Interviewer: The target is a DUF4298 domain-containing protein from an unclassified Streptococcus.

Target sequence: METIEHIKQMEKTLNQGEKSLSQTLDNLEEIQQNLDHYQTLFAYYQSPEWFEHFALDEQGKLPVDLPRGVLSEDGIYNFLATYVSLADKLKEVSDKMSQKLDELRPKD

Starting minibinder: MVENYKERVGDINITVNLARDEDGRVTRFQVLLFSERNAARVRYFNGKLTVSRRGPDDEEDEEFEEAVEEVIEEFEELIQ

This is the structural model for those sequences.
Amino acid sequence: METIEHIKQMEKTLNQGEKSLSQTLDNLEEIQQNLDHYQTLFAYYQSPEWFEHFALDEQGKLPVDLPRGVLSEDGIYNFLATYVSLADKLKEVSDKMSQKLDELRPKD
Amino acid sequence: MVENYKERVGDINITVNLARDEDGRVTRFQVLLFSERNAARVRYFNGKLTVSRRGPDDEEDEEFEEAVEEVIEEFEELIQ
């Protein structure tokens, strides 16, 4: 019974882990491929052009049917903040995974 | 007239956008701050000053918090 339960728990961990790691790798590949696009968006947010476009929108001078989430109060800021937070989390998790792998080394 | 400039203080990136009217009075600004772990925004629009901050434990990033407070103090004087 304990042997079978141990195998079941390991199988559960394997299956859930394989799914989680594969999905994360796919997402990271997408992020890596789009880093330049994100940089362009952030540069726009830092620019005087964004600041002037935001004022135009506030003045009602842009077409009412223009999708304008990039000019919303928090749109690009929230994206930037999420980007910073994700980069920090990835560094933390990467370091912890490396430490766990190192713990598996032969310790004479 | 819009003034735009960037600064780096330690590991903190700072971007300033500031507008003045014809009399030289500051009418609006936005100061964006970000580092490896934190982001903040100090904004003055429509007569309202707002501060937004996102990041992990503020005590671990005391230099970032000090930079935000210095920006608040400096830019509040411009709208007094």
């Amino acid at each position: 019974m304990e042997t079978i339960e141990h195998i079941k728990q390991m199988e559960k961990t394997l299956n859930q882990g394989e799914k989680s790691l594969s999905q994360t790798l796919d997402n990271l590949e997408e992020i890596q491929q789009n880093l330049d696009h994100y940089q362009t968006l952030f540069a726009y947010y830092q620019s005087p052009e964004w600041f002037e476009h935001f004022a135009l929108d506030e003045q009602g001078k842009l077409p009412v049917d223009l999708p304008r989430g990039v000019l919303s109060e928090d749109g690009i800021y929230n994206f930037l903040a999420t980007y910073v937070s994700l980069a920090d989390k990835l560094k933390e998790v990467s370091d912890k995974m490396s430490q766990k792998l190192d713990e598996l080394r032969p310790k004479d | 007239m819009v003034e735009n400039y960037k600064e780096r203080v330690g590991d903190i990136n700072i971007t300033v956008n500031l507008a003045r009217d014809e009399d030289g009075r500051v009418t609006r600004f936005q100061v964006l701050l970000f580092s490896e772990r934190n982001a903040a925004r100090v904004r003055y629009f429509n007569g309202k000053l707002t501060v937004s901050r996102r990041g992990p434990d503020d005590e671990e990033d005391e230099e970032f918090e000090e930079a935000v407070e210095e920006v608040i103090e400096e830019f509040e004087e411009l709208i007094q």

Designer: All structures and binding outcomes here are computed predictions, not measurements.

Interviewer: The first round changes binder Asn4 to Arg, Phe45 to Tyr and Ser52 to Gly. Is the variant a stronger binder?

Designer: No, it is predicted to be far weaker. On strand 4, Tyr45 gains a hydrogen bond to target Glu58 but loses target Phe51, while binder Asn46 loses its own Glu58 bond. Glycine removes a side chain from target Tyr77 and may loosen strand 5.

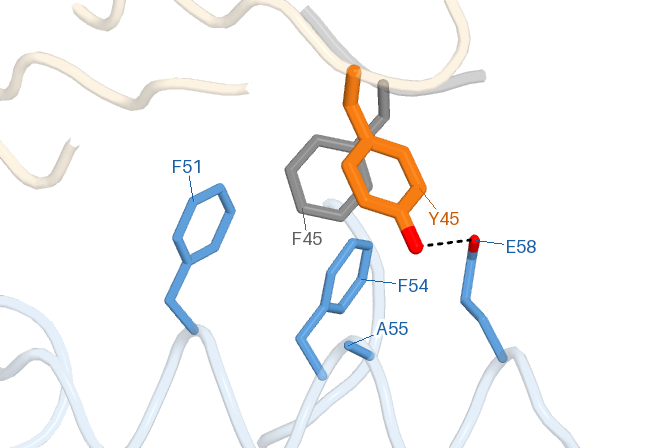
Phe45 to Tyr near target Phe51, Phe54 and Glu58, with the old side chain gray, the new orange and target residues blue. The close-ups each come from a single predicted structure, whose polar contacts are dashed; only those that persist from model to model count as bonds in the text.

Interviewer: Do Val2 to Glu, Lys6 to Glu and Arg43 to Glu weaken binding?

Designer: Yes, greatly, in the prediction, and no reliable pose emerges. Val2, on strand 1, lay against target Phe51 and Glu52, and Arg43 bonded to the target's Glu73 backbone. Added negative charge plausibly repels this acidic surface.

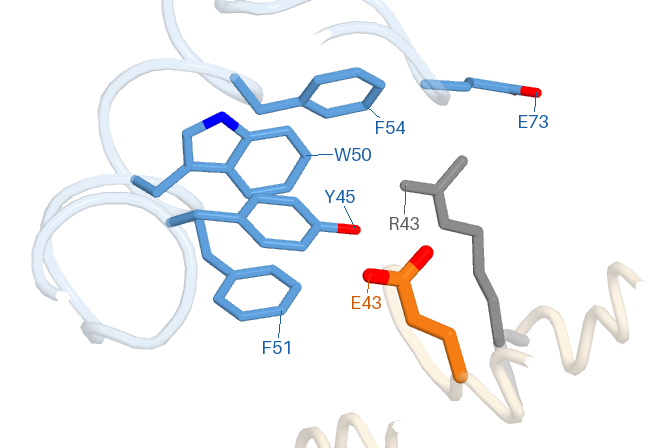
Arg43 to Glu near target Trp50, Phe54 and Glu73.

Interviewer: Might Arg28 to Lys with Phe34 to Leu bind more poorly?

Designer: Yes, poorer binding is expected. On strand 3, Leu34 still meets target Leu80. Lys28 pairs with target Glu58 but loses arginine's hydrogen bond to the target's Phe51 backbone, so charge alone may not suffice.

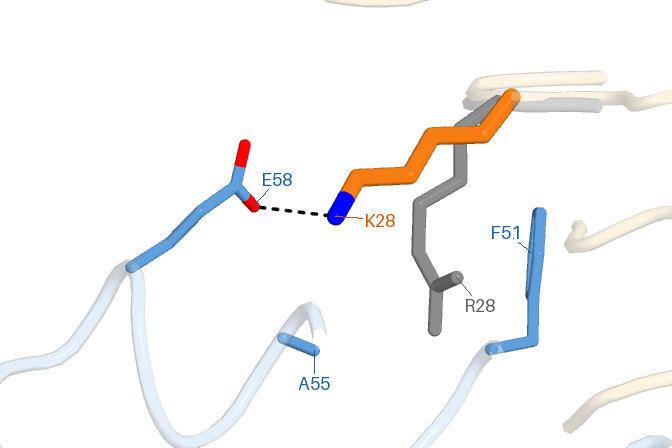
Arg28 to Lys near target Phe51, Ala55 and Glu58.

Interviewer: Is the variant with Asn4 to Asp, Arg41 to Gln and Arg53 to Lys stronger?

Designer: No, the model makes it far weaker. Asp4 loses the bond to the target's Gln46 backbone, and Gln41 reduces a salt bridge with target Asp74 to a hydrogen bond. Binder Arg28 also loses its backbone bond. Position 53 remains peripheral.

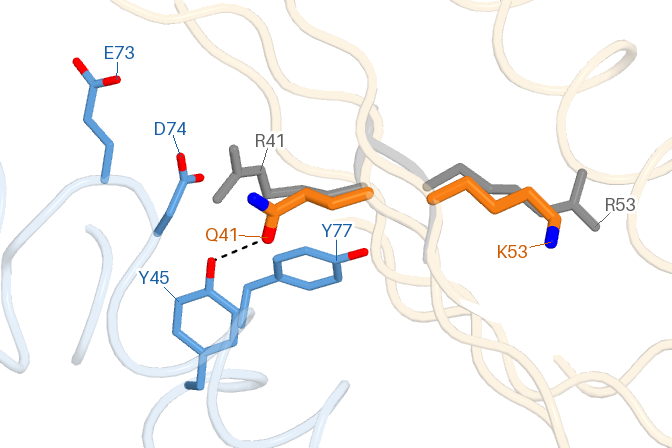
Arg41 to Gln and Arg53 to Lys near target Glu73, Asp74 and Tyr77.

Interviewer: Do Leu32 to Trp, Phe34 to Thr and Ser35 to Phe weaken binding?

Designer: Yes, sharply by prediction, and the pose becomes uncertain. Leu32, on strand 3, fitted against target Tyr45, Tyr77 and Leu80. Tryptophan may crowd that site, while threonine offers Leu80 less nonpolar surface.

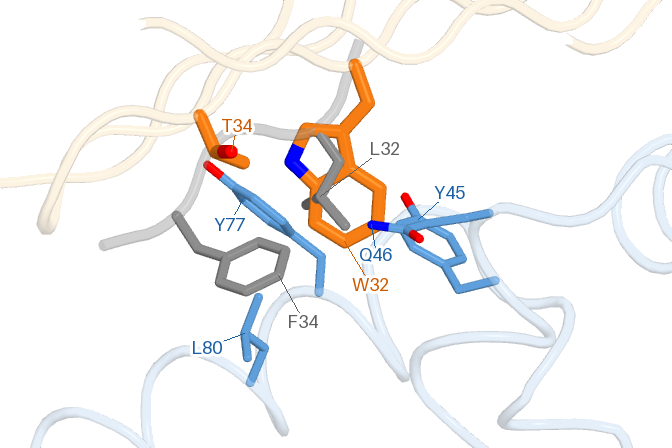
Leu32 to Trp and Phe34 to Thr near target Tyr45, Tyr77 and Leu80.

Interviewer: Might Arg37 to His, Arg43 to Gln and Asn46 to Phe bind more poorly?

Designer: Yes, it should bind far worse, with no dependable pose. The original residues bonded to target Asp88, Glu73 and Glu58, respectively. Removing two positive charges and a polar loop contact may cost too much.

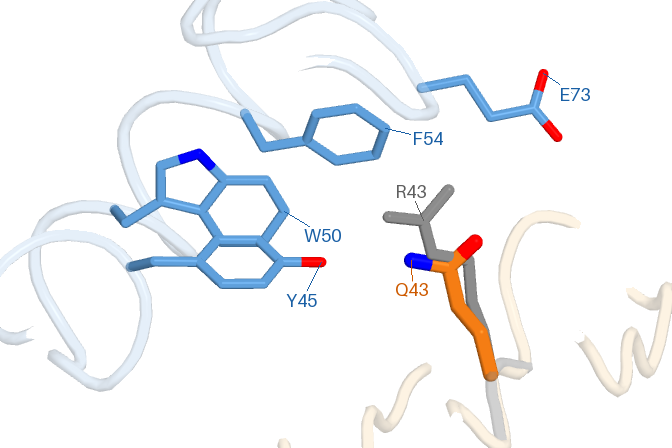
Arg43 to Gln, overlaid on the parent's pose, near target Tyr45, Phe54 and Glu73.

Interviewer: Does Gln30 to His with Arg43 to Leu give a stronger binder?

Designer: Yes, stronger in the prediction, and it becomes the parent. His30, on strand 3, keeps the hydrogen bond to target Tyr45 while its ring nestles among target Tyr45, Trp50 and Phe51. Leu43, on strand 4, trades a backbone bond for packing against target Phe54 and Glu73. Together they probably cover this aromatic patch better.

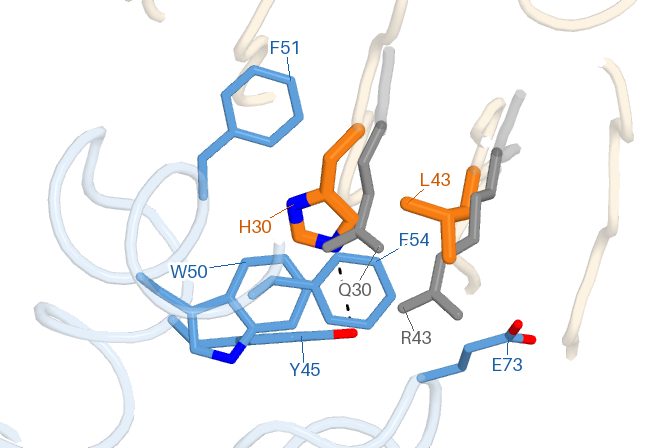
Gln30 to His and Arg43 to Leu near target Tyr45, Trp50, Phe51 and Phe54.

Interviewer: Do Ala39 to Val and Asn46 to Arg weaken the new parent's binding?

Designer: No, predicted binding is about unchanged, so the parent stays. Val39, on strand 4, reaches target Val84, and Arg46 forms a salt bridge with target Glu58. Lost bonding from position 39 to target Tyr77, and lost packing from binder Ala19 and Leu43, may offset this.

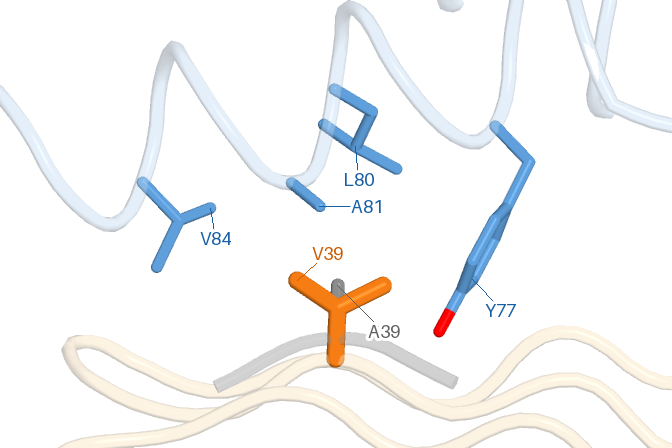
Ala39 to Val near target Tyr77, Leu80, Ala81 and Val84.

Interviewer: Might Ala39 to Val, Phe45 to Arg and Ser52 to Lys bind more poorly?

Designer: No, it should bind better, and all three carry forward. Arg45 still lies against target Phe54 and adds salt bridges to target Glu58 and Glu73. Lys52 turns a hydrogen bond with target Asp74 into a salt bridge. Val39 again reaches Val84. Charge matching is a plausible explanation, though no replacement is isolated.

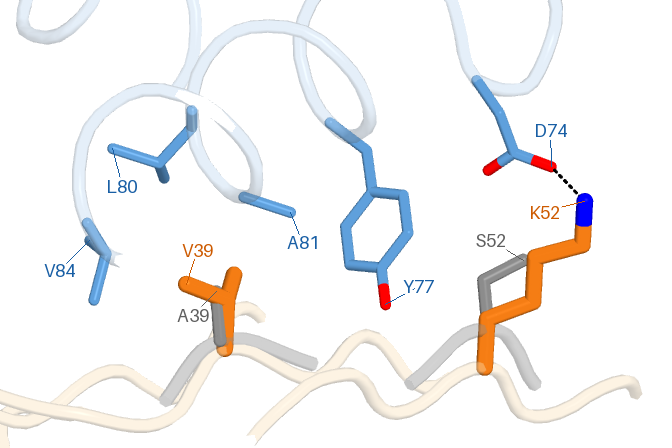
Ala39 to Val and Ser52 to Lys near target Asp74, Tyr77 and Val84.

Interviewer: Is the variant with Arg28 to Met and Phe29 to Trp stronger?

Designer: No, computed binding is far weaker. Met28 touches target Phe51 and Phe54, but its side chain cannot donate the backbone hydrogen bond. Binder His30 also loses its bond to target Tyr45. Trp29 hardly meets the target and might disturb the fold.

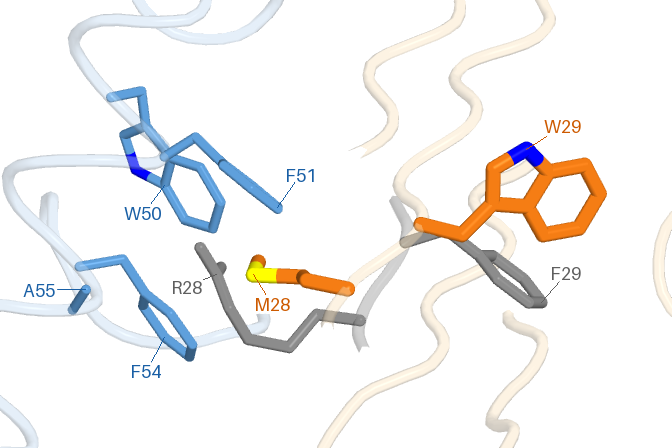
Arg28 to Met and Phe29 to Trp near target Phe51 and Phe54.

Interviewer: Do Arg41 to Phe and Arg54 to Tyr weaken binding?

Designer: No, modelled binding is similar, and neither is kept. Phe41 gives up salt bridges to target Glu73 and Asp74 but rests against both and Tyr77. Tyr54, on strand 5, hydrogen-bonds to target Ser85 instead of Thr82. Packing can apparently substitute for charge here.

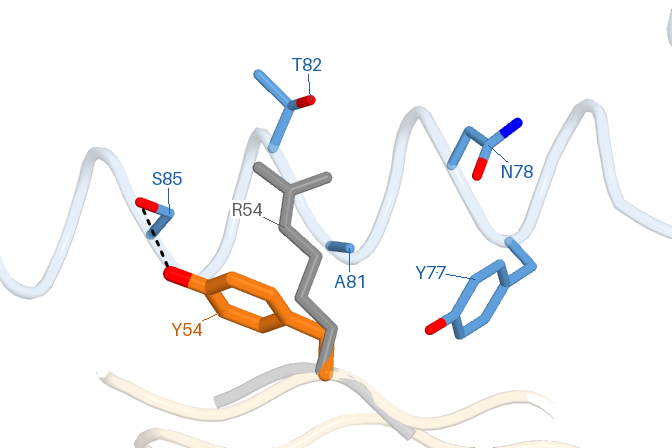
Arg54 to Tyr near target Ala81, Thr82 and Ser85.

Interviewer: Might Ser35 to Asp, Val39 to Ala and Lys52 to Asp bind more poorly?

Designer: No, binding should be similar, and the parent stays. Ala39 sheds most of valine's packing, while Asp52 exchanges the salt bridge for hydrogen bonds to target Tyr77. Asp35, in a loop, only grazes the target. Neither Val39 nor Lys52 seems essential.

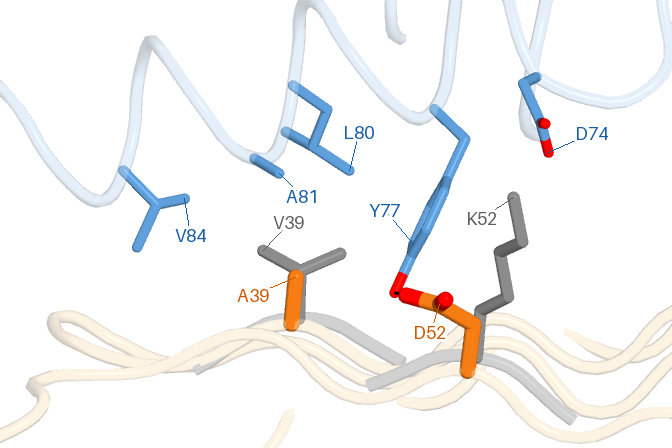
Val39 to Ala and Lys52 to Asp near target Asp74, Tyr77 and Val84.

Interviewer: Do Asn17 to Leu, Arg45 to Phe and Lys52 to Asp give a stronger binder?

Designer: No, a weaker one is predicted. Leu17, on strand 2, adds packing but forfeits bonds to the target backbone at Gln46 and Ser47. Phe45 loses its salt bridges. Since Asp52 was just tolerated, these two are likelier causes.

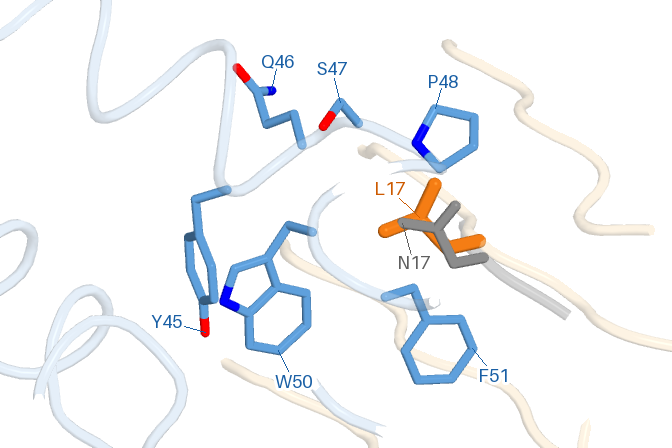
Asn17 to Leu near target Gln46, Ser47, Pro48 and Phe51.

Interviewer: Do Thr15 to Tyr, His30 to Leu and Asn46 to Lys weaken binding?

Designer: Yes, by a large predicted margin. The three positions lose hydrogen bonds to target Gln46, Tyr45 and Glu58, respectively. Leu30 touches the same aromatics as histidine, suggesting that packing alone is insufficient.

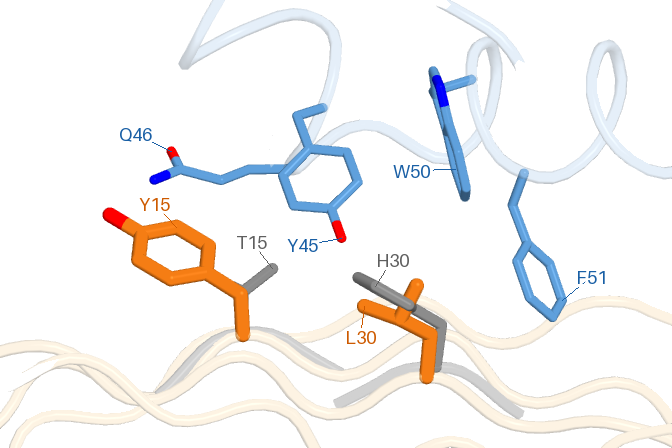
His30 to Leu and Thr15 to Tyr near target Tyr45, Gln46 and Trp50.

Interviewer: Might Arg28 to Phe, Ala40 to Val and Arg54 to Ser bind more poorly?

Designer: Yes, much poorer binding is expected. Phe28 lacks the bond to the target's Phe51 backbone, and the short Ser54 no longer reaches target Ala81 or Thr82. Val40 stays marginal to the interface.

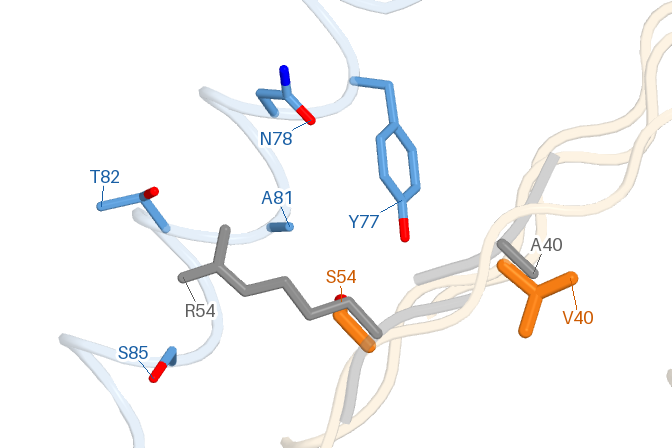
Arg54 to Ser and Ala40 to Val near target Tyr77, Ala81 and Thr82.

Interviewer: Is the variant with Arg37 to His, Val39 to Ile and Arg45 to Phe stronger?

Designer: No, weaker in the model. His37, in a loop, keeps only a hydrogen bond to target Asp88, and Ile39 loses target Val84. Both reversions to Phe45 accompany weaker predictions, hinting that arginine matters there.

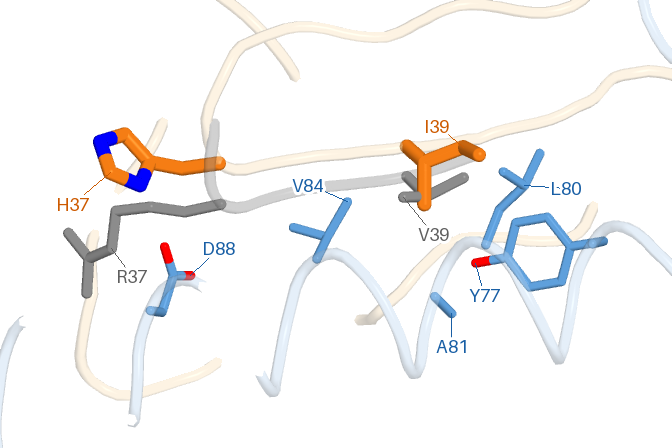
Val39 to Ile and Arg37 to His near target Leu80, Val84 and Asp88.

Interviewer: Do Lys6 to Ala and Leu32 to His weaken binding?

Designer: Yes, predicted binding falls steeply. Ala6 leaves target Gln46, and binder Asn4 and Thr15 lose their bonds to it. His32 hydrogen-bonds to target Tyr45 but abandons Leu80, so a polar ring probably suits this site poorly.

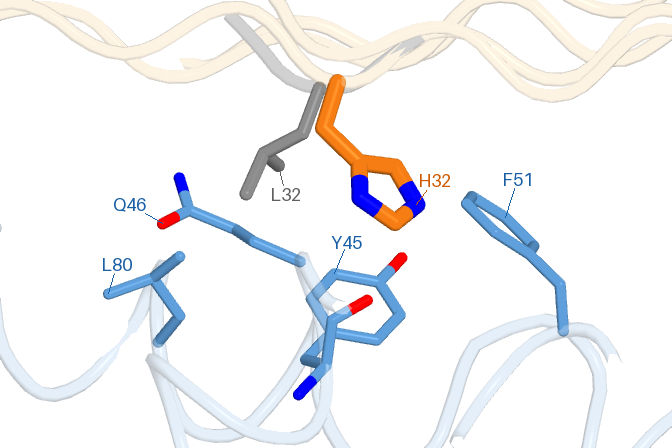
Leu32 to His near target Tyr45, Phe51 and Leu80.

Interviewer: Which design is best overall?

Designer: The one combining Gln30 to His, Ala39 to Val, Arg43 to Leu, Phe45 to Arg and Ser52 to Lys. It is predicted to bind far better than the start, with a confidently modelled interface.

Final sequence: MVENYKERVGDINITVNLARDEDGRVTRFHVLLFSERNVARVLYRNGKLTVKRRGPDDEEDEEFEEAVEEVIEEFEELIQ

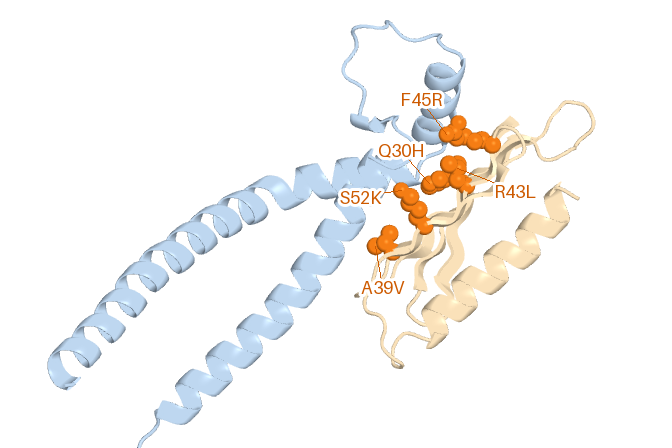
The final complex, with the target pale blue, the binder pale orange and changed side chains as orange spheres.

Interviewer: What does this target want from a binder?

Designer: The predictions favor a sheet that combines packing with hydrogen bonds, though grouped replacements leave individual roles inferred. Binder Asn4, Thr15, Asn17 and Arg28 supply bonds along target Gln46, Ser47 and Phe51. Position 30 favors a hydrogen-bonding ring among the aromatics, and positions 32 and 43 favor moderately sized nonpolar side chains. Arginines at 37 and 45 match the target's Asp88, Glu58 and Glu73. Positions 39 and 52 are more forgiving, and 41 and 54 accept aromatics together.

The predictions argue against adding acids at 2, 6 and 43 together, crowding position 32 or making it polar, and trading backbone hydrogen bonds for nonpolar contact.